# Mutations in an antibody Fv modelled against MsrB

Target, bacterial peptide methionine sulfoxide reductase MsrB: MADDKTLTDAEWRERLSPEQYHVLREAGTERAFTGKYDKHYDAGEYYCAGCGAKLFASDAKYNSGCGWPAFTKPAEGEAVTEHRDTSFGMVRTEVVCSNCDGHLGHVFPDGPPDAGGMRYCINSASLSFEPDDTSGDDAD

Starting Fv, with VH and VL each numbered sequentially: VH: QVQLVQSGAEVKKPGASVKVSCKASGYTFTDHLMNWVRQAPGQGLEWMGEILPKFNMIYYDEKFQGRVTMTRDTSISTAYMELSRLRSDDTAVYYCARDDIEEGQGMAYWGQGTTVTVSS VL: DIQMTQSPSFLSASVGDRVTITCRASQSVRDLLAWYQQKPEKAPKRLIYKASNLASGVPSRFSGSGSGTEFTLTISSLQPEDFATYYCQQILLEPLTFGQGTKLEIK

Computed backbone of the complex, before any changes:
């Protein structure tokens, strides 16, 4: 945790692709509907692309139509940290990786009411996916 | 069939505003990005911005920030682009275009264009 | 912003020629690159999506290739109806910039 927060800018640029760096380190947003995981629903887990912390699970992923991967909740309550974001004249709730402070996206209170009412709208470039078929389904 | 039908040609004086409409049919209006693109006489294509109608999520090209407003009315499947404080160099054909949100992406469907002429 | 530069800006060719137009991006756009054809007084028509995929209803003499920063549009045997201006556009990051265009004239 602390070691990842102390990486230099040069070390992050070496570790991350340009797209990953733009999102995780510069708080950028990928264009809607272009992300690798936007239409991805395989069973598995989503990890921070910067530091490898587990952030979301596929069972919380749903098709919101927002153009980014949408989740109803993080994998663990403390996996992400929420910050007030007033950029661009709007008030939004930013979501960052609690382990490395990497920017992930935003959370909105317009999610499915039967799943807690929250929509975590997350950039694909902030995530890496590990399928359950290498661990979960084979463990049946 | 996907169709995008735009409002008719406009003649405006400098300092005025223009609002162009784009009525969509043949698809679920709220599920696809709508783009606005303009083309000045003899010039290339210039992207102005995009809106996702479902969430009213909008991105403007910085060149137009503060002068352009993109809106929509989902009850009649219509997108709007309003450009204010018009100048003579805003004379152009204005297009709406739907992004193909399948893996292909890119503007598969275009409106017929709306000519806006700004002259004293 | 990602700049898109087309080459050449102007091209004159004969019916039957093989024509190649290039498009360079100032940074990688992966394969998120579209090609359009525009005839005078008409809206643009998408020819190619995702760098290399032929759009529905587009003649097979058109093809696209490339990824990252360099892309080509090829017309394998030029026809009289191919007289037009051609544009590339990157669709990875807003603003969704177009190339400056390539005007193709038939000799």

Binding was never measured; all structures and outcomes here are computed predictions.

1. The first design combined VH E103->Q with VL Q27->F/E94->Y. Only VL E94 had made steady contact, against target R31. The modelled interaction got stronger, and this design became the current lead. VL Y94 lay against target T29, E30, R31 and W68 and hydrogen-bonded to the backbones of T29 and A32. VH Q103 met target F33 and VL F27 met target P18, although VH K54 and Q105 lost hydrogen bonds. The added packing probably outweighed those losses.

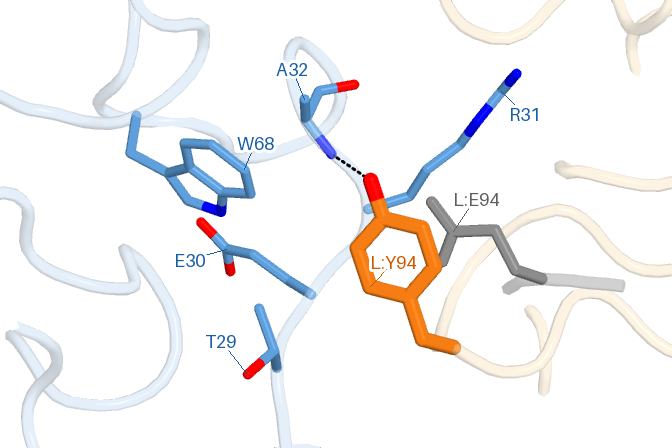
VL E94->Y near target T29 to A32 and W68, with the old side chain gray, the new one orange and target residues blue. Throughout, dashed lines are the polar contacts of just the one model drawn; the description keeps to bonds found in a majority of the models.

2. VL Y94->E alone reverted the tyrosine that touched target T29 to A32 and W68. The modelled interaction weakened. Glutamate only grazed target H22, T29 and R31. This isolated a contribution from the tyrosine, whose broad ring probably covered the loop better than a flexible acid could.

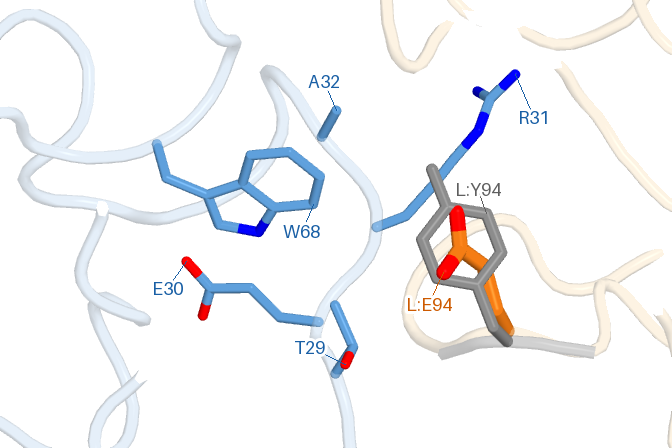
VL Y94->E beside target T29 to A32 and W68.

3. VH L52->I/F55->T accompanied VL Y94->D. VH L52 had touched target F33 and C66, VH F55 target S64 to C66 and R119, and VL Y94 the loop around target R31. The modelled interaction was much weaker. No reliable pose emerged, but removing two aromatic rings plausibly cost too much packing.

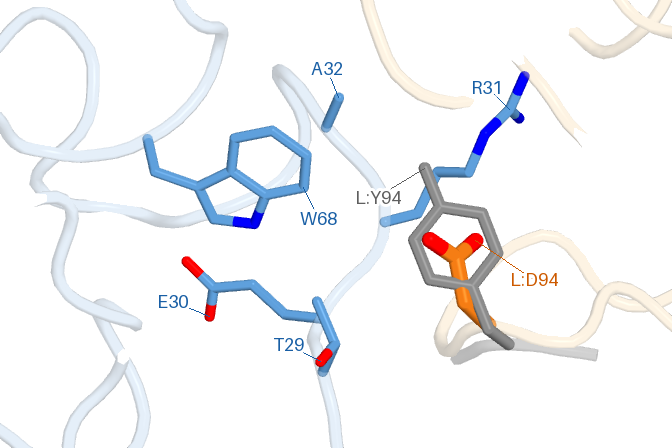
VL Y94->D with target T29 to A32 and W68.

4. Next came VH I58->M/Y59->S/D99->Y. VH I58 had brushed target M90, VH Y59 had touched target T29 and W68 and hydrogen-bonded to R92, and VH D99 had formed a salt bridge with target R31. A large weakening of the modelled interaction followed. The Fv could not be placed with confidence; losing both a ring and a charge partner may have been responsible.

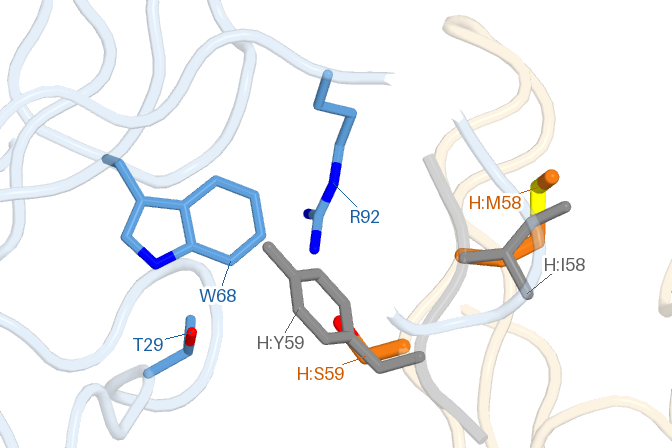
VH I58->M/Y59->S near target T29, W68 and R92.

5. This design joined VH Q103->S/G106->M to VL F27->Q/Y94->E. The old VH residues had touched target F33 and, faintly, R31, respectively; the VL pair had covered target P18 and the R31 loop. The modelled interaction became far weaker, leaving the pose uncertain. Losing VL Y94 probably contributed, though the smaller drop in design 2 suggested that other mutations also mattered.

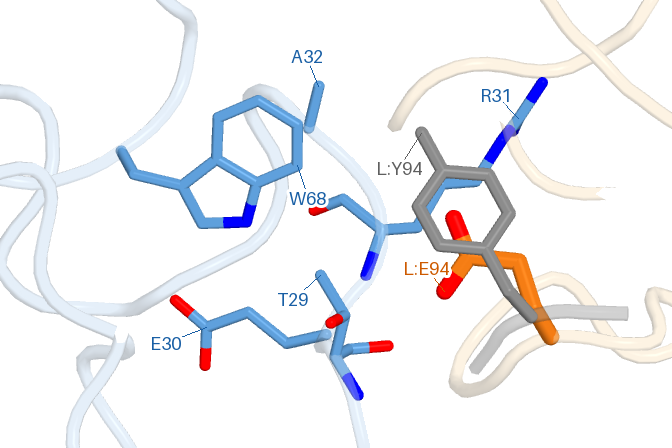
VL Y94->E shown with target T29 to A32 and W68.

6. VH L33->F enlarged a leucine resting on target A32 and F33. This weakened the modelled interaction. The new ring retained target A32 but lost target F33. VH L52 also parted from target C66, VH E62 from target F88, and VL Y94 lost its hydrogen bond to target A32. The bulkier side chain probably shifted the surrounding fit.

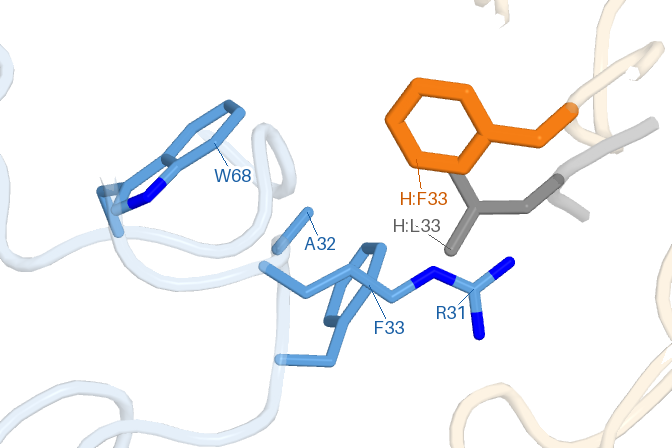
VH L33->F among target R31, A32, F33 and W68.

7. VH L33->R was paired with VL I91->R/L93->I. VH L33 had contacted target A32 and F33, VL I91 had grazed target R31 and T34, and VL L93 had met target H22 and E30. The modelled interaction came out weaker. VL I93 kept the leucine's contacts, but both arginines sat near target R31. Repulsion between positive charges likely outweighed gains such as a salt bridge from VH E102 to target K39.

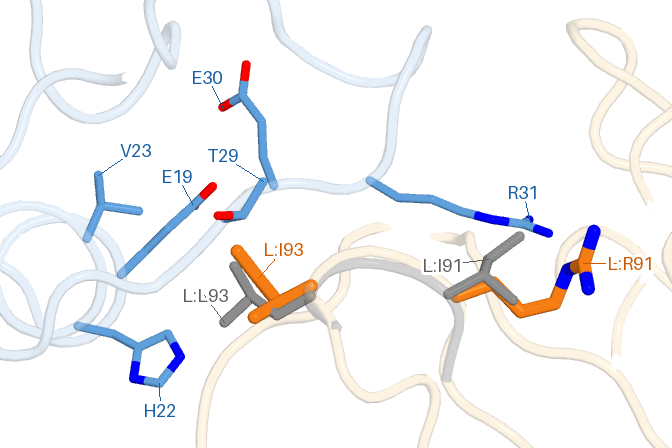
VL I91->R/L93->I near target E19, H22, E30 and R31.

8. VH G104->A added a methyl group to a residue in marginal contact with target R31. The modelled interaction was essentially unchanged, and the mutation was not kept. Alanine only skimmed target R31 and T34, while VH E62 lost contact with target F88. The methyl apparently fitted but added little.

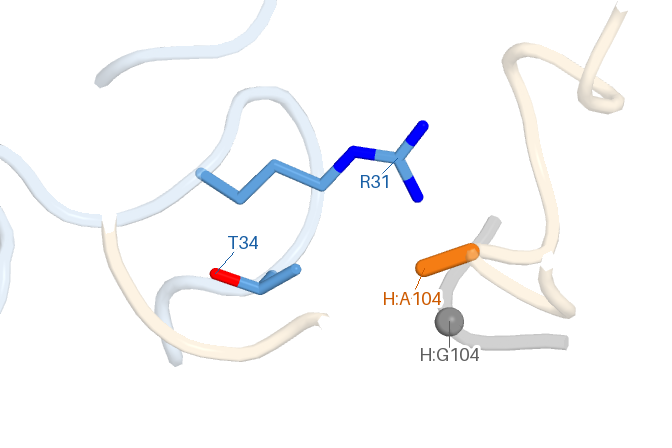
VH G104->A beside target R31 and T34.

9. VH D99->H and VL I91->E/Y94->D altered neighbors of target R31: respectively its salt-bridge partner, a glancing contact and the tyrosine covering its loop. The modelled interaction weakened sharply, with no dependable pose. Loss of the tyrosine and the VH acid was a plausible cause, but the individual effects could not be separated.

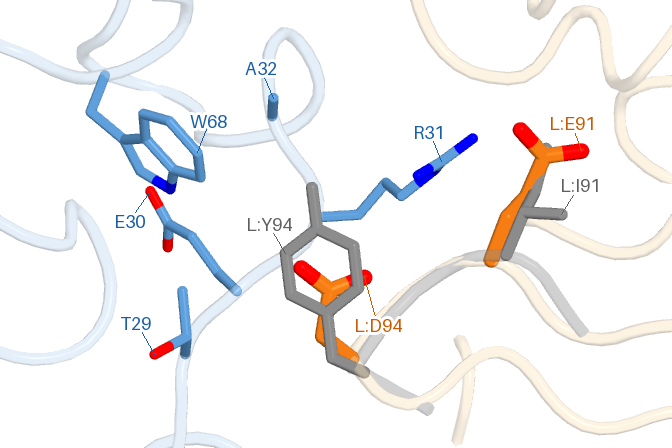
VL I91->E/Y94->D with target T29 to A32 and W68.

10. VH E50->K/L52->V/Y59->F changed an acid paired with target R31, a leucine against target F33 and C66, and a tyrosine contacting target T29, W68 and R92. The result was a far weaker modelled interaction. No pose was trustworthy, but lysine may have repelled target R31, and phenylalanine lacked a hydroxyl to offer target R92.

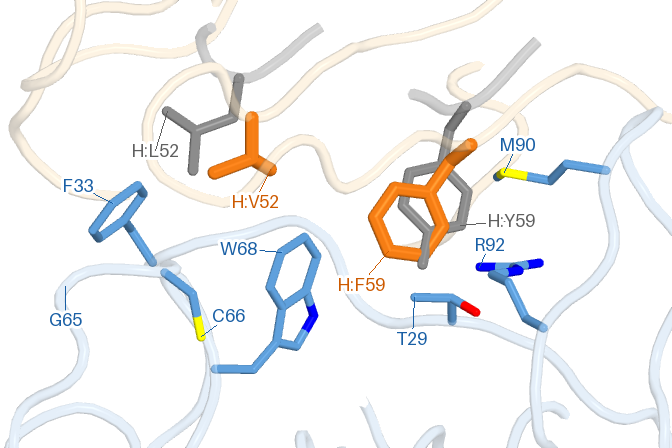
VH L52->V/Y59->F near target F33, C66, W68 and R92.

11. VH F55->M replaced a ring lying against target S64, G65, C66 and R119. The modelled interaction strengthened, making this the current lead in place of design 1. Methionine kept only target C66 and R119, while VH Y59 gained a hydrogen bond to target T29. A flexible side chain may have let the neighboring residues settle better.

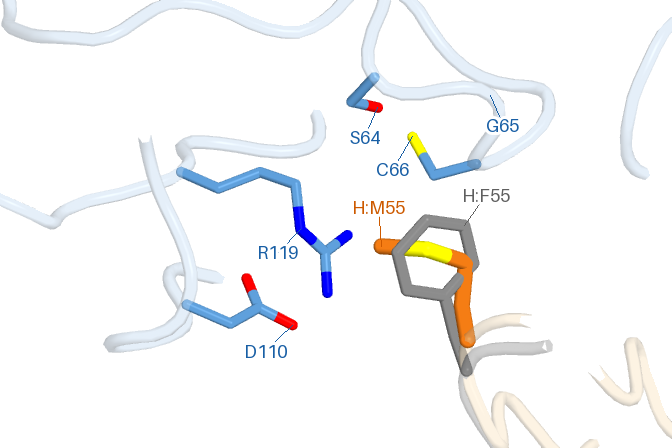
VH F55->M beside target S64 to C66, D110 and R119.

12. VH I101->S/A108->E came with VL I91->E. Neither VH residue had steady contact in the current lead, and VL I91 only brushed target R31 and T34. The modelled interaction got stronger, and all three mutations were carried forward. VL E91 formed a salt bridge with target R31, the mutated VH positions still made no steady contact, and VH Y59 lost its hydrogen bond to target T29. The new charge pair was the likeliest explanation, though it was not tested alone.

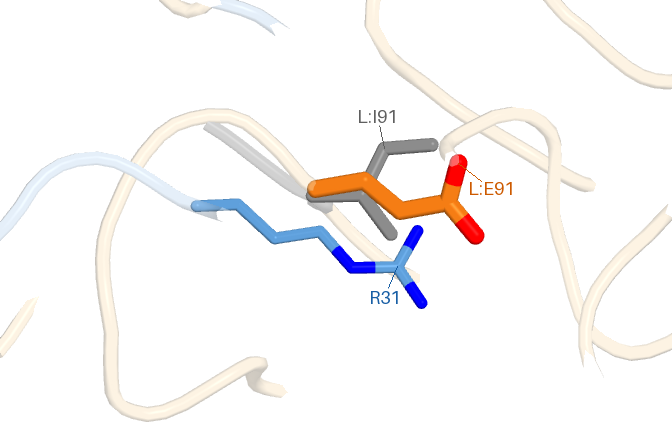
VL I91->E next to target R31.

13. VH P53->I/M57->E/G106->M was combined with VL F27->I. VH P53 had lacked steady contact, VH M57 had touched target W68 and F108, VH G106 had grazed target R31, and VL F27 had rested on target P18. With a stronger modelled interaction, this design became the current lead. VH E57 lay against target M90 and F108 and formed a salt bridge with R119; contacts at the other mutated positions were unchanged. VH L52 shifted from target C66 to A32 and W68, while VL Y94 left target W68. The salt bridge plausibly helped, but no single mutation could be credited.

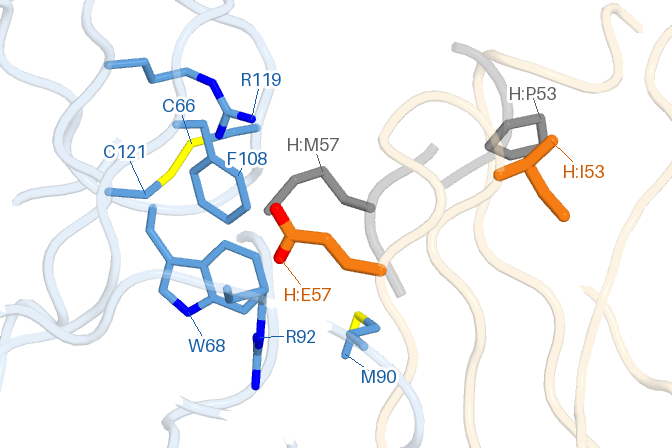
VH P53->I/M57->E among target W68, M90, F108 and R119.

14. This design carried VH N35->H/E57->Y and VL E91->R. VH N35 had only brushed target R31, whereas VH E57 and VL E91 had formed salt bridges with target R119 and R31, respectively. The modelled interaction weakened greatly. VH H35 stayed marginal, VH Y57 touched target C66 and hydrogen-bonded to R119, and VL R91 put positive charge beside target R31. Losing both salt bridges and adding repulsion probably dominated, even though VH D99 regained its pairing with target R31.

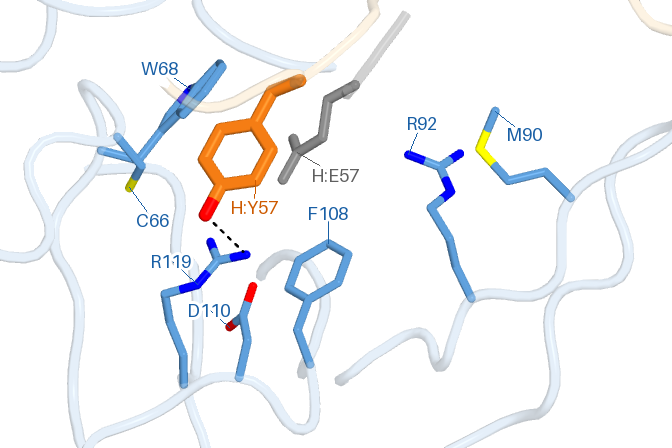
VH E57->Y near target C66, M90, F108 and R119.

15. VH L52->P accompanied VL L32->I/L93->I/Y94->R. VH L52 had touched target A32 and W68, VL L32 target T34, VL L93 target E19, H22 and E30, and VL Y94 target T29 to A32. The modelled interaction was much weaker, and the pose was unresolved. Arginine in place of tyrosine near target R31 was a likely liability, and proline may have distorted the VH loop.

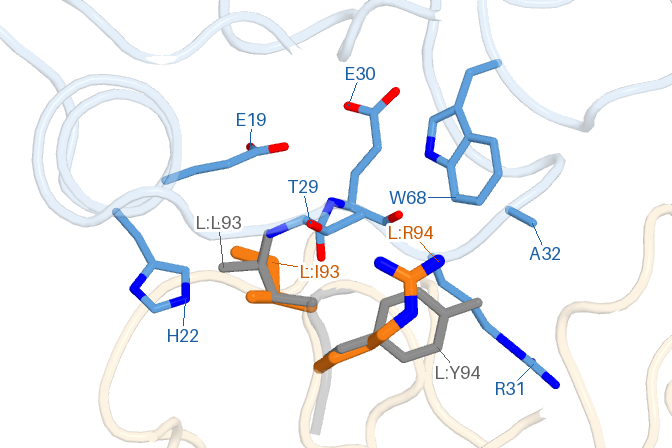
VL L93->I/Y94->R laid onto the earlier design's pose, with target E19, H22, T29 to A32 and W68.

Design 13 was the best overall, with a far stronger modelled interaction than the starting Fv. It accumulated the mutations of designs 1, 11, 12 and 13: VH: QVQLVQSGAEVKKPGASVKVSCKASGYTFTDHLMNWVRQAPGQGLEWMGEILIKMNEIYYDEKFQGRVTMTRDTSISTAYMELSRLRSDDTAVYYCARDDSEQGQMMEYWGQGTTVTVSS VL: DIQMTQSPSFLSASVGDRVTITCRASISVRDLLAWYQQKPEKAPKRLIYKASNLASGVPSRFSGSGSGTEFTLTISSLQPEDFATYYCQQELLYPLTFGQGTKLEIK

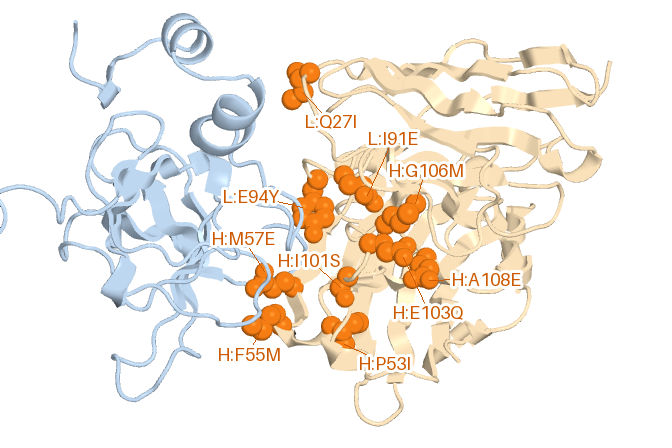
The final complex, with the target pale blue, the Fv pale orange and side chains differing from the start as orange spheres.

The predictions favored acids facing the target's arginines: VH E50 and VL E91 at target R31, and VH E57 at target R119. They also favored tyrosine at VL 94, along target T29 to A32, and the best design retained VH Y59 against target T29, W68, F88 and R92. Nonaromatic hydrophobic side chains were preferred at two sites: VH L33 against target F33 and VH M55 against target C66 each outperformed phenylalanine. Leucines at VH 52 and VL 32, 92, 93 and 96 supplied further packing. The changes to avoid were adding positive charge near target R31 and replacing VL Y94, since every design that did either had weaker predicted binding.